Nanobody mutations at the MSP domain of D2007.2

The target was the MSP domain of the uncharacterized Caenorhabditis elegans protein D2007.2: GVTVIPRVARFSIEGGLSTHTLMNHSDNRIAVKITCSDNNMYRVTPVYATVEPGQSLPLHIARITSDLIKRDRLCVNILEADGNKEAREIFKKNANTRAPASINMALEA

The binder was a nanobody, which began as: EVQLVESGGGLVQPGGSLRLSCAASGFTFSSHPMSWVRQAPGKGLEWVAVILPDGKQKDYVDSVKGRFTISRDNAKKSLYLQMNSLRAEDTAVYYCARYPNPGSPSRKGGRVRGQGTLVTVSS

A model of the two together, with the target as the first chain:
Amino acid sequence: GVTVIPRVARFSIEGGLSTHTLMNHSDNRIAVKITCSDNNMYRVTPVYATVEPGQSLPLHIARITSDLIKRDRLCVNILEADGNKEAREIFKKNANTRAPASINMALEA
Amino acid sequence: EVQLVESGGGLVQPGGSLRLSCAASGFTFSSHPMSWVRQAPGKGLEWVAVILPDGKQKDYVDSVKGRFTISRDNAKKSLYLQMNSLRAEDTAVYYCARYPNPGSPSRKGGRVRGQGTLVTVSS
Repeated sequence: GVTVIPRVARFSIEGGLSTHTLMNHSDNRIAVKITCSDNNMYRVTPVYATVEPGQSLPLHIARITSDLIKRDRLCVNILEADGNKEAREIFKKNANTRAPASINMALEA
Repeated sequence: EVQLVESGGGLVQPGGSLRLSCAASGFTFSSHPMSWVRQAPGKGLEWVAVILPDGKQKDYVDSVKGRFTISRDNAKKSLYLQMNSLRAEDTAVYYCARYPNPGSPSRKGGRVRGQGTLVTVSS
């Protein structure tokens, strides 16, 4: 399996940075693609990554200064990664053929 | 030399409890996420629980939520798993595992694990 801790990112209207840890508990290399419900309000680093078995990946989420309060989400999309291909390539080649597993994260202001 | 030594396994009836321990040495225990993984007879490895270095952030596989509790004592360099309401499907060799330090330049190594401790749940 895969976990992300914490699953909630909390911000003030002044914005800021939230840091999370993604961990690959499986025996398989995974590819990760992170999508967001509002890419103008939030920046996520990285957007694409691969994670080896038993390794972790830091995730950074930044929110701009804005007094617009609404609920937003990140989706962490996960595919098994064959060979040494890059994550972007894996997601591009499988866009219409494999449904990724997903983990939802809440973005709260 | 990195060492992880599991103990506390044994034979227990369904509904029973066991507490597993893992003694760690040879690395900075307080800097690493730690986990328990298990291998049932004839099956692959299954992740069970993980705990971050602060000892507060934890997660579990769904099948053990509410029954198992992972904890750590950084001063004693020890990891624990309290297993309650045990079921036959919990029968496995349980391994203590160390994750690489998050964000470390040396993240290319995989999980390091011990030799395991056998838990048998049978009537």

The starting nanobody covered several target strands and their adjoining loops. Its framework residue W47 and CDR2 lay against target T3, I5, M23 and H25, while CDR3 reached target M23, H25 to D27, G54 and Q55. All structures and binding effects here were predicted by computation, not measured.

Residues are numbered sequentially along each chain, not by an antibody scheme. Each mutant was compared with the parent, the best design up to that point.

1. We begin in CDR3, with P to T at position 100. Against the parent, this mutant won on predicted affinity. Proline had only grazed target G54, Q55 and S56, whereas threonine formed backbone-to-backbone hydrogen bonds with G54 and S56. Proline has no amide hydrogen and restricts the backbone, so replacing it plausibly let the loop pair with the target strand. T100 was carried forward.

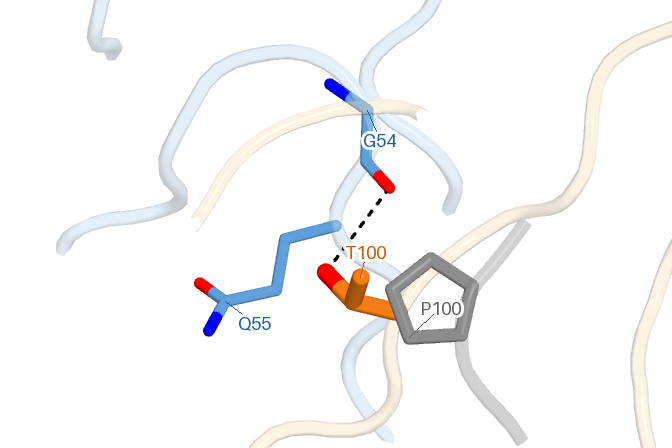
P to T at position 100, with the old side chain in gray, the new one in orange and target G54 and Q55 in blue. Each close-up shows one of several predicted models, with close polar atoms joined by dashes; the text follows the consensus of the predictions, so the two can differ.

2. When R to S at position 111 was introduced in CDR3, the modelled complex was weaker. Arginine had formed a salt bridge with target D27, hydrogen-bonded to the backbone of target H25 and S26, and rested against target G54. Serine made no lasting contact, probably because it was too short to reach. R111 stayed.

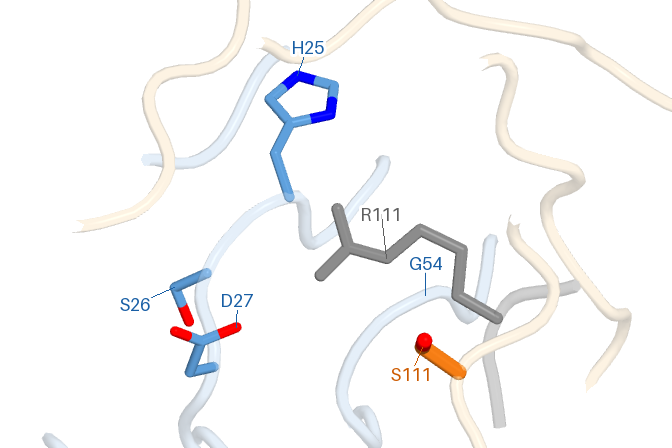
R to S at position 111, with target H25, S26, D27 and G54.

3. For P to A at position 102, also in CDR3, the prediction was improved binding relative to the parent. Proline had leaned on target P58. Alanine instead sat against target Q55 and L57 and made a backbone-to-backbone hydrogen bond with target S56. Freeing another amide likely extended the strand pairing, although binder T100 gave up some of its other hydrogen bonds. This mutant became the parent.

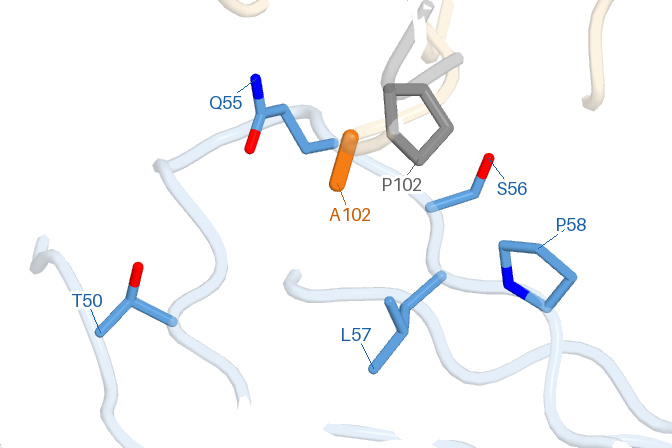
P to A at position 102, with target Q55, S56, L57 and P58.

4. Taken on its own, K to R at position 108 appeared neutral for computed binding. Neither side chain held a steady contact with the target from this CDR3 position, so exchanging one positive charge for another presumably mattered little. The parent kept K108.

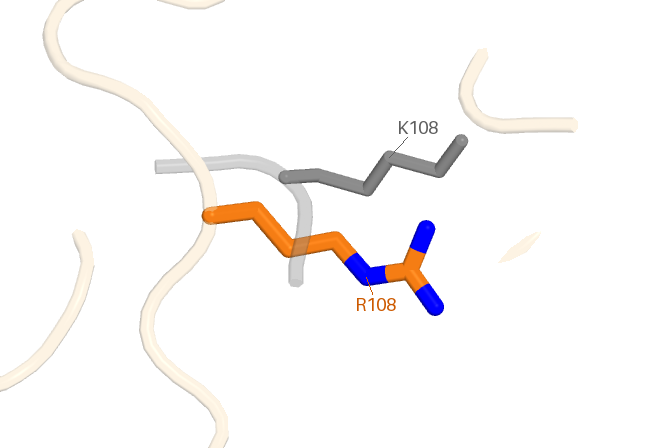
K to R at position 108, with no target residue near enough to be drawn.

5. With A to Q at position 102, the target was predicted to be held more weakly. Glutamine kept the backbone bond to target S56 and the contact with target Q55, and added a hydrogen bond to the backbone of target T50. However, the packing on target L57 disappeared, and binder R111 lost its bond to the target H25 backbone. Those losses may have outweighed the new bond. A102 remained.

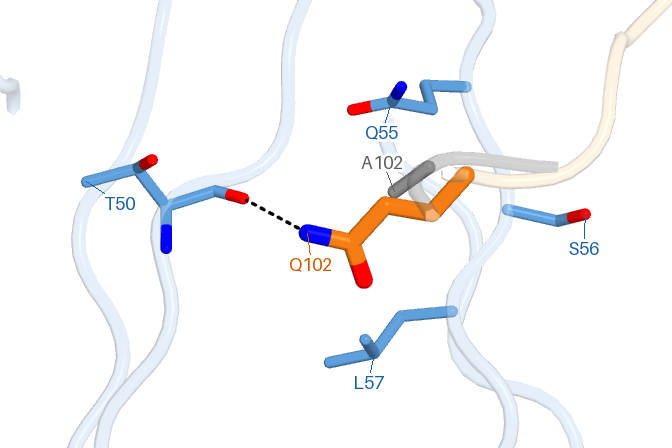
A to Q at position 102, with target T50, Q55, S56 and L57.

6. Against the parent, the mutant with R to Y at position 111 tied on predicted affinity. The salt bridge to target D27 and the hydrogen bond to the target H25 backbone were gone, but the ring lay against H25 and G54. That packing, perhaps helped by a new hydrogen bond from binder D59 to target T3, apparently compensated. The mutation was not kept.

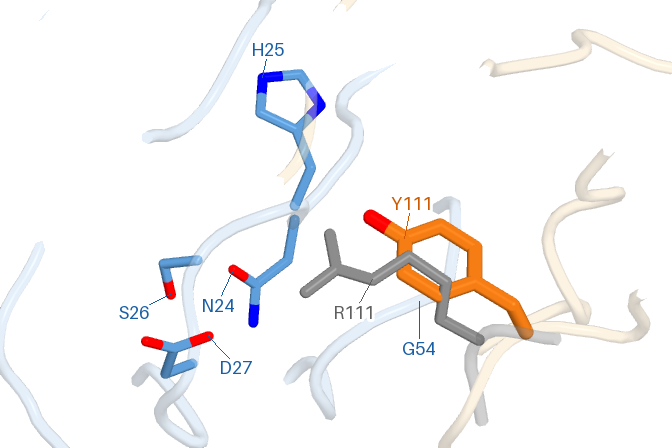
R to Y at position 111, with target H25, S26, D27 and G54.

7. When R to D at position 111 was introduced, the computed complex was far weaker. Aspartate found a hydrogen bond to the backbone of target G54, but it placed a negative charge beside target D27, arginine's former partner. Turning attraction into repulsion probably explained the size of the loss. The parent was unchanged.

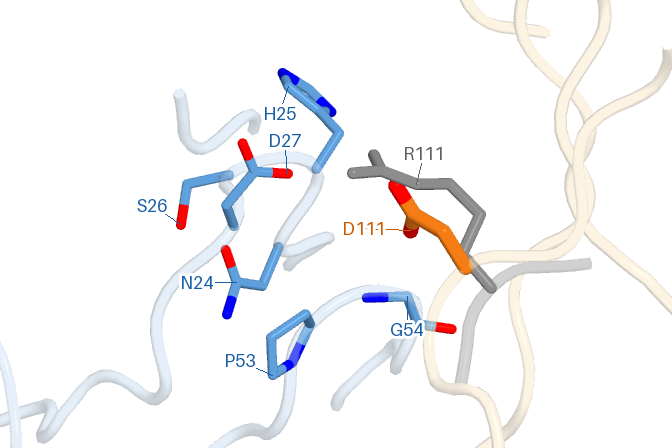
R to D at position 111, with target H25, D27, P53 and G54.

8. For N to M at position 101 in CDR3, the prediction was essentially unchanged binding. Asparagine had only brushed target S56 and P58, and methionine settled against P58. Meanwhile binder R111 lost its bond to the target H25 backbone. The added nonpolar contact brought no evident net benefit, and N101 stayed.

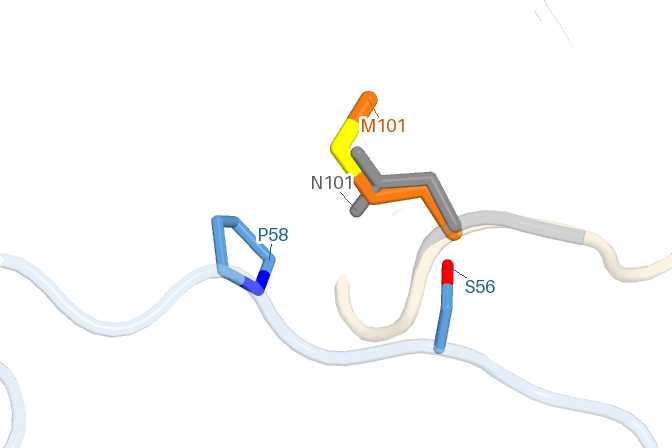
N to M at position 101, with target S56 and P58.

9. Taken on its own, T to N at position 100 appeared to disfavor binding in the model. The backbone bonds to target G54 and S56 survived, so they did not explain the difference. Elsewhere, binder W47 lost contact with target T3, and binder V50 with target H25. Threonine, which branches close to the backbone, may have supported the strand-like shape better. It was retained.

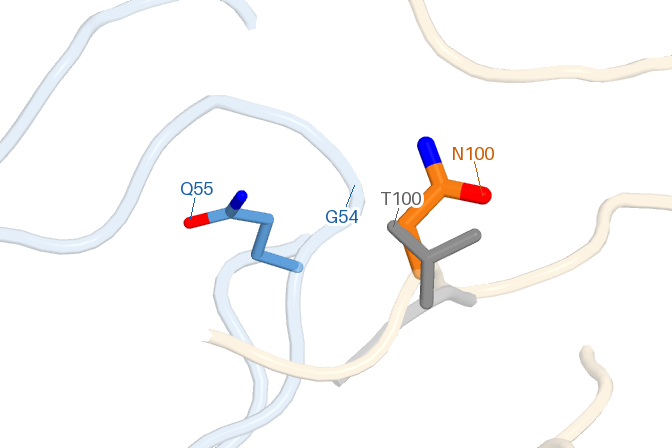
T to N at position 100, with target G54 and Q55.

10. With N to S at position 101, the target was expected to be held about as tightly as before. Serine skimmed target Q55, S56 and P58, much as asparagine had skimmed the last two. This side chain seemed to contribute little, and the parent again kept N101.

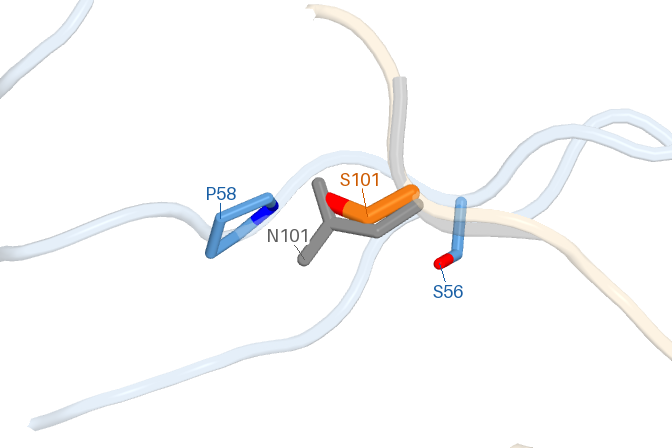
N to S at position 101, with target S56 and P58.

11. Against the parent, A to N at position 102 came out level on predicted affinity. Asparagine preserved the backbone bond to target S56 and added hydrogen bonds to target Q55 and the target T50 backbone. Unlike glutamine, it stayed against target L57, which may be why it was tolerated. Its extra bonds perhaps only repaid the cost of removing water from a polar group. Alanine stayed.

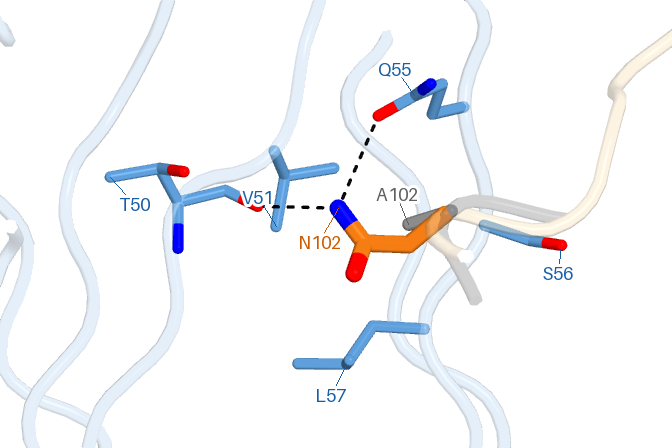
A to N at position 102, with target T50, Q55, S56 and L57.

12. When T to S at position 100 was introduced, the modelled complex was weaker. The backbone pairing with target G54 and S56 again persisted, but binder Y99 lost its packing on target M23 and H25. Serine keeps threonine's hydroxyl and lacks its methyl, so this result, like the asparagine one, suggested that the branched shape helped organize the loop. T100 remained.

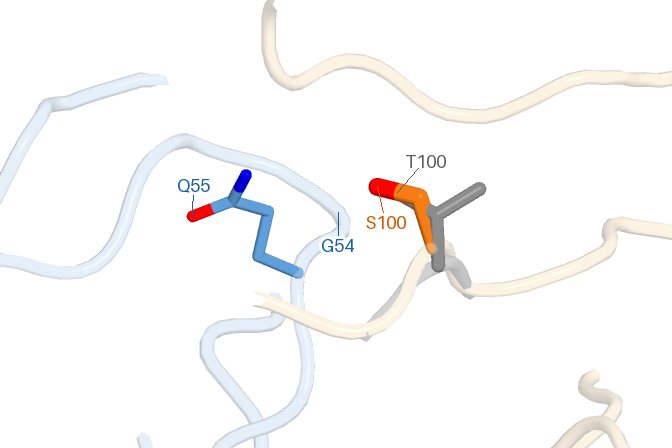
T to S at position 100, with target G54 and Q55.

13. For P to V at position 33 in CDR1, the prediction was improved binding relative to the parent. Both residues rested on target M23, while contacts from binder L52 to target T21 and from binder Y99 to target M23 were lost. The contacts therefore did not explain the gain, though valine may have fitted the methionine better or relaxed the backbone. V33 was carried forward.

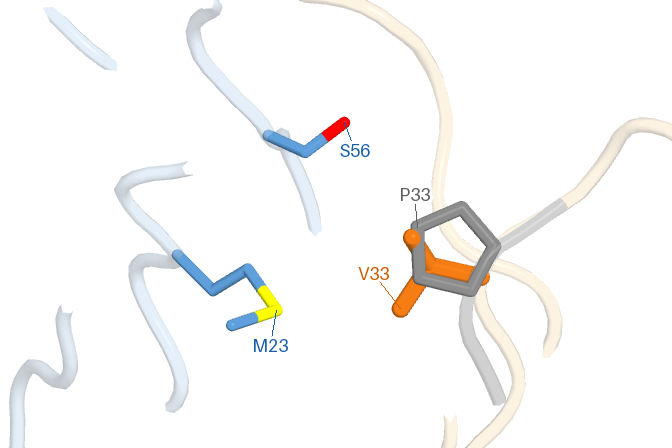
P to V at position 33, with target M23 and S56.

14. Taken on its own in this new parent, K to R at position 108 appeared neutral for predicted binding. Lysine had no steady partner, and arginine only just reached target Q55. A hydrogen bond also appeared between binder N101 and target S56, without evident benefit. K108 stayed.

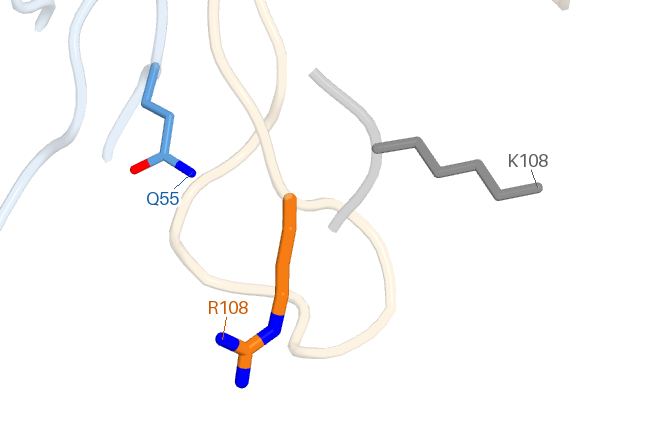
K to R at position 108, with the old binder laid onto the new pose and target Q55 drawn.

15. With R to F at position 111, the target was predicted to be held more weakly. Phenylalanine lay against target H25, P53 and G54, but gave up the salt bridge to target D27 and the hydrogen bonds to the backbone of that loop. A ring alone was apparently not enough. Tyrosine's earlier tie might have reflected its hydroxyl, although no bond from that group was seen and the parent had since changed. Arginine was retained.

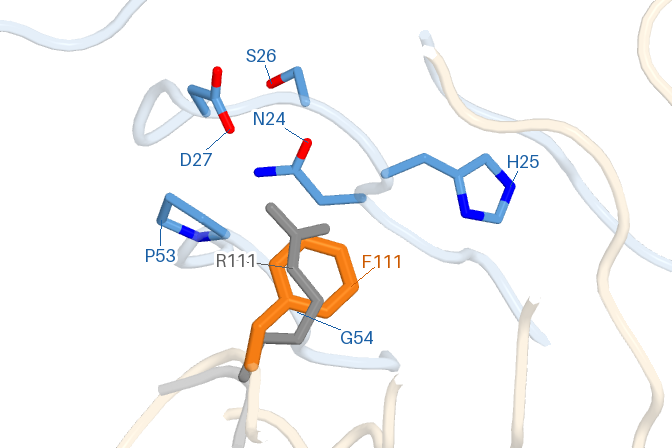
R to F at position 111, with target H25, D27, P53 and G54.

16. Against the parent, V to H at position 50 in CDR2 lost heavily on predicted affinity. Histidine kept valine's contacts with target M23 and H25 and even added a hydrogen bond to H25, while binder A102 lost contact with target Q55. These changes hardly accounted for so large a drop. A bigger, polar ring may have been costly to bury where a compact nonpolar group had sat. V50 stayed.

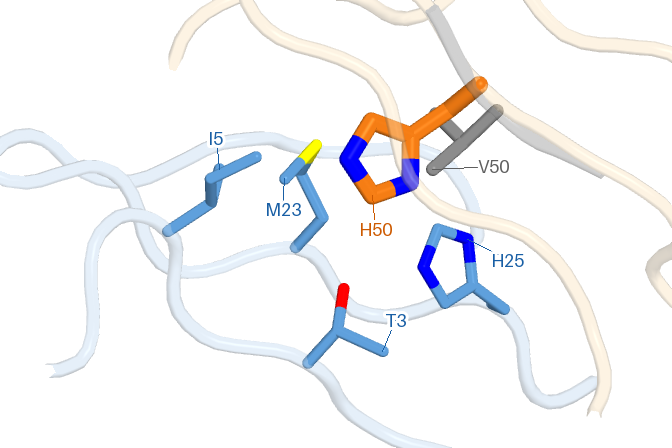
V to H at position 50, with target T3, I5, M23 and H25.

17. When R to H at position 111 was introduced, the computed complex was weaker. Histidine touched target H25 and G54 and kept the hydrogen bond to the H25 backbone, but lost the links to target S26 and D27. Being shorter and mostly uncharged at neutral pH, it probably could not engage this loop as arginine had. The mutation was not kept.

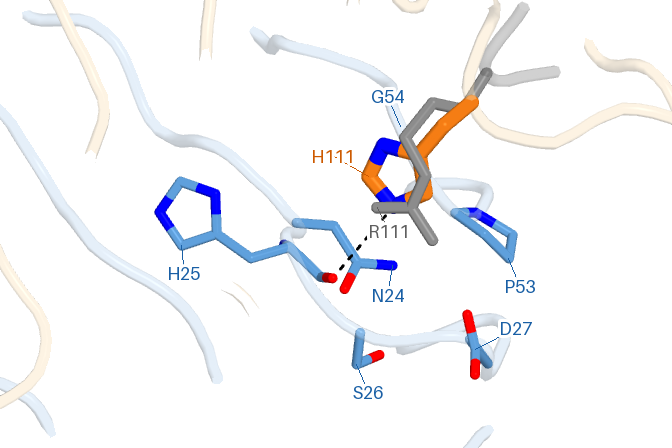
R to H at position 111, with target H25, S26, D27 and G54.

The best design overall was mutant 13, which combined P to T at position 100, P to A at position 102 and P to V at position 33. Its predicted binding was far better than that of the starting design, and its interface was modelled with moderate confidence.

Its sequence was: EVQLVESGGGLVQPGGSLRLSCAASGFTFSSHVMSWVRQAPGKGLEWVAVILPDGKQKDYVDSVKGRFTISRDNAKKSLYLQMNSLRAEDTAVYYCARYTNAGSPSRKGGRVRGQGTLVTVSS

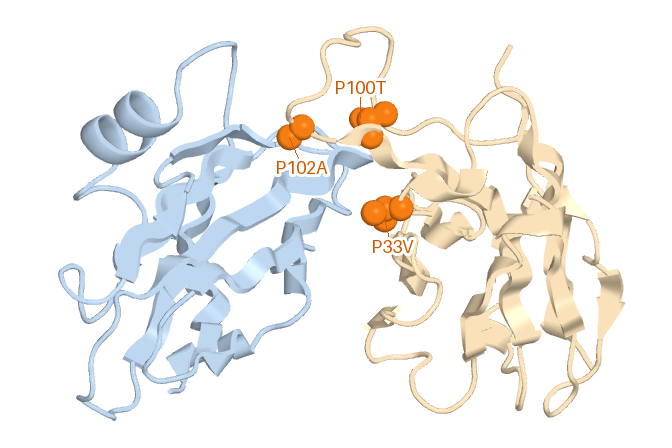
The whole final complex, with the target in pale blue, the binder in pale orange and the side chains that differ from the start as orange spheres.

So what did this target want from a binder? First, the predictions favored a CDR3 backbone able to pair with target G54 and S56, without proline at binder position 100 or 102. Position 100 did best with threonine, even though serine and asparagine made the same backbone bonds. Position 102 suited alanine or asparagine, both of which touched target L57, better than glutamine.

Second, they favored nonpolar side chains over target I5, M23 and H25. Valine was preferred at binder positions 33 and 50, and histidine at 50 was strongly disfavored. Binder W47, L52, Q57 and Y99 also covered this surface, but were never varied.

Third, they favored arginine at binder position 111, reaching target D27 and the neighboring backbone. Of the replacements tried, only tyrosine matched it. Serine, phenylalanine and histidine fell short, and a negative charge was the clearest thing to avoid there. Binder positions 101 and 108 tolerated the changes tried. Across the site, an added hydrogen bond was not by itself a sign of tighter predicted binding.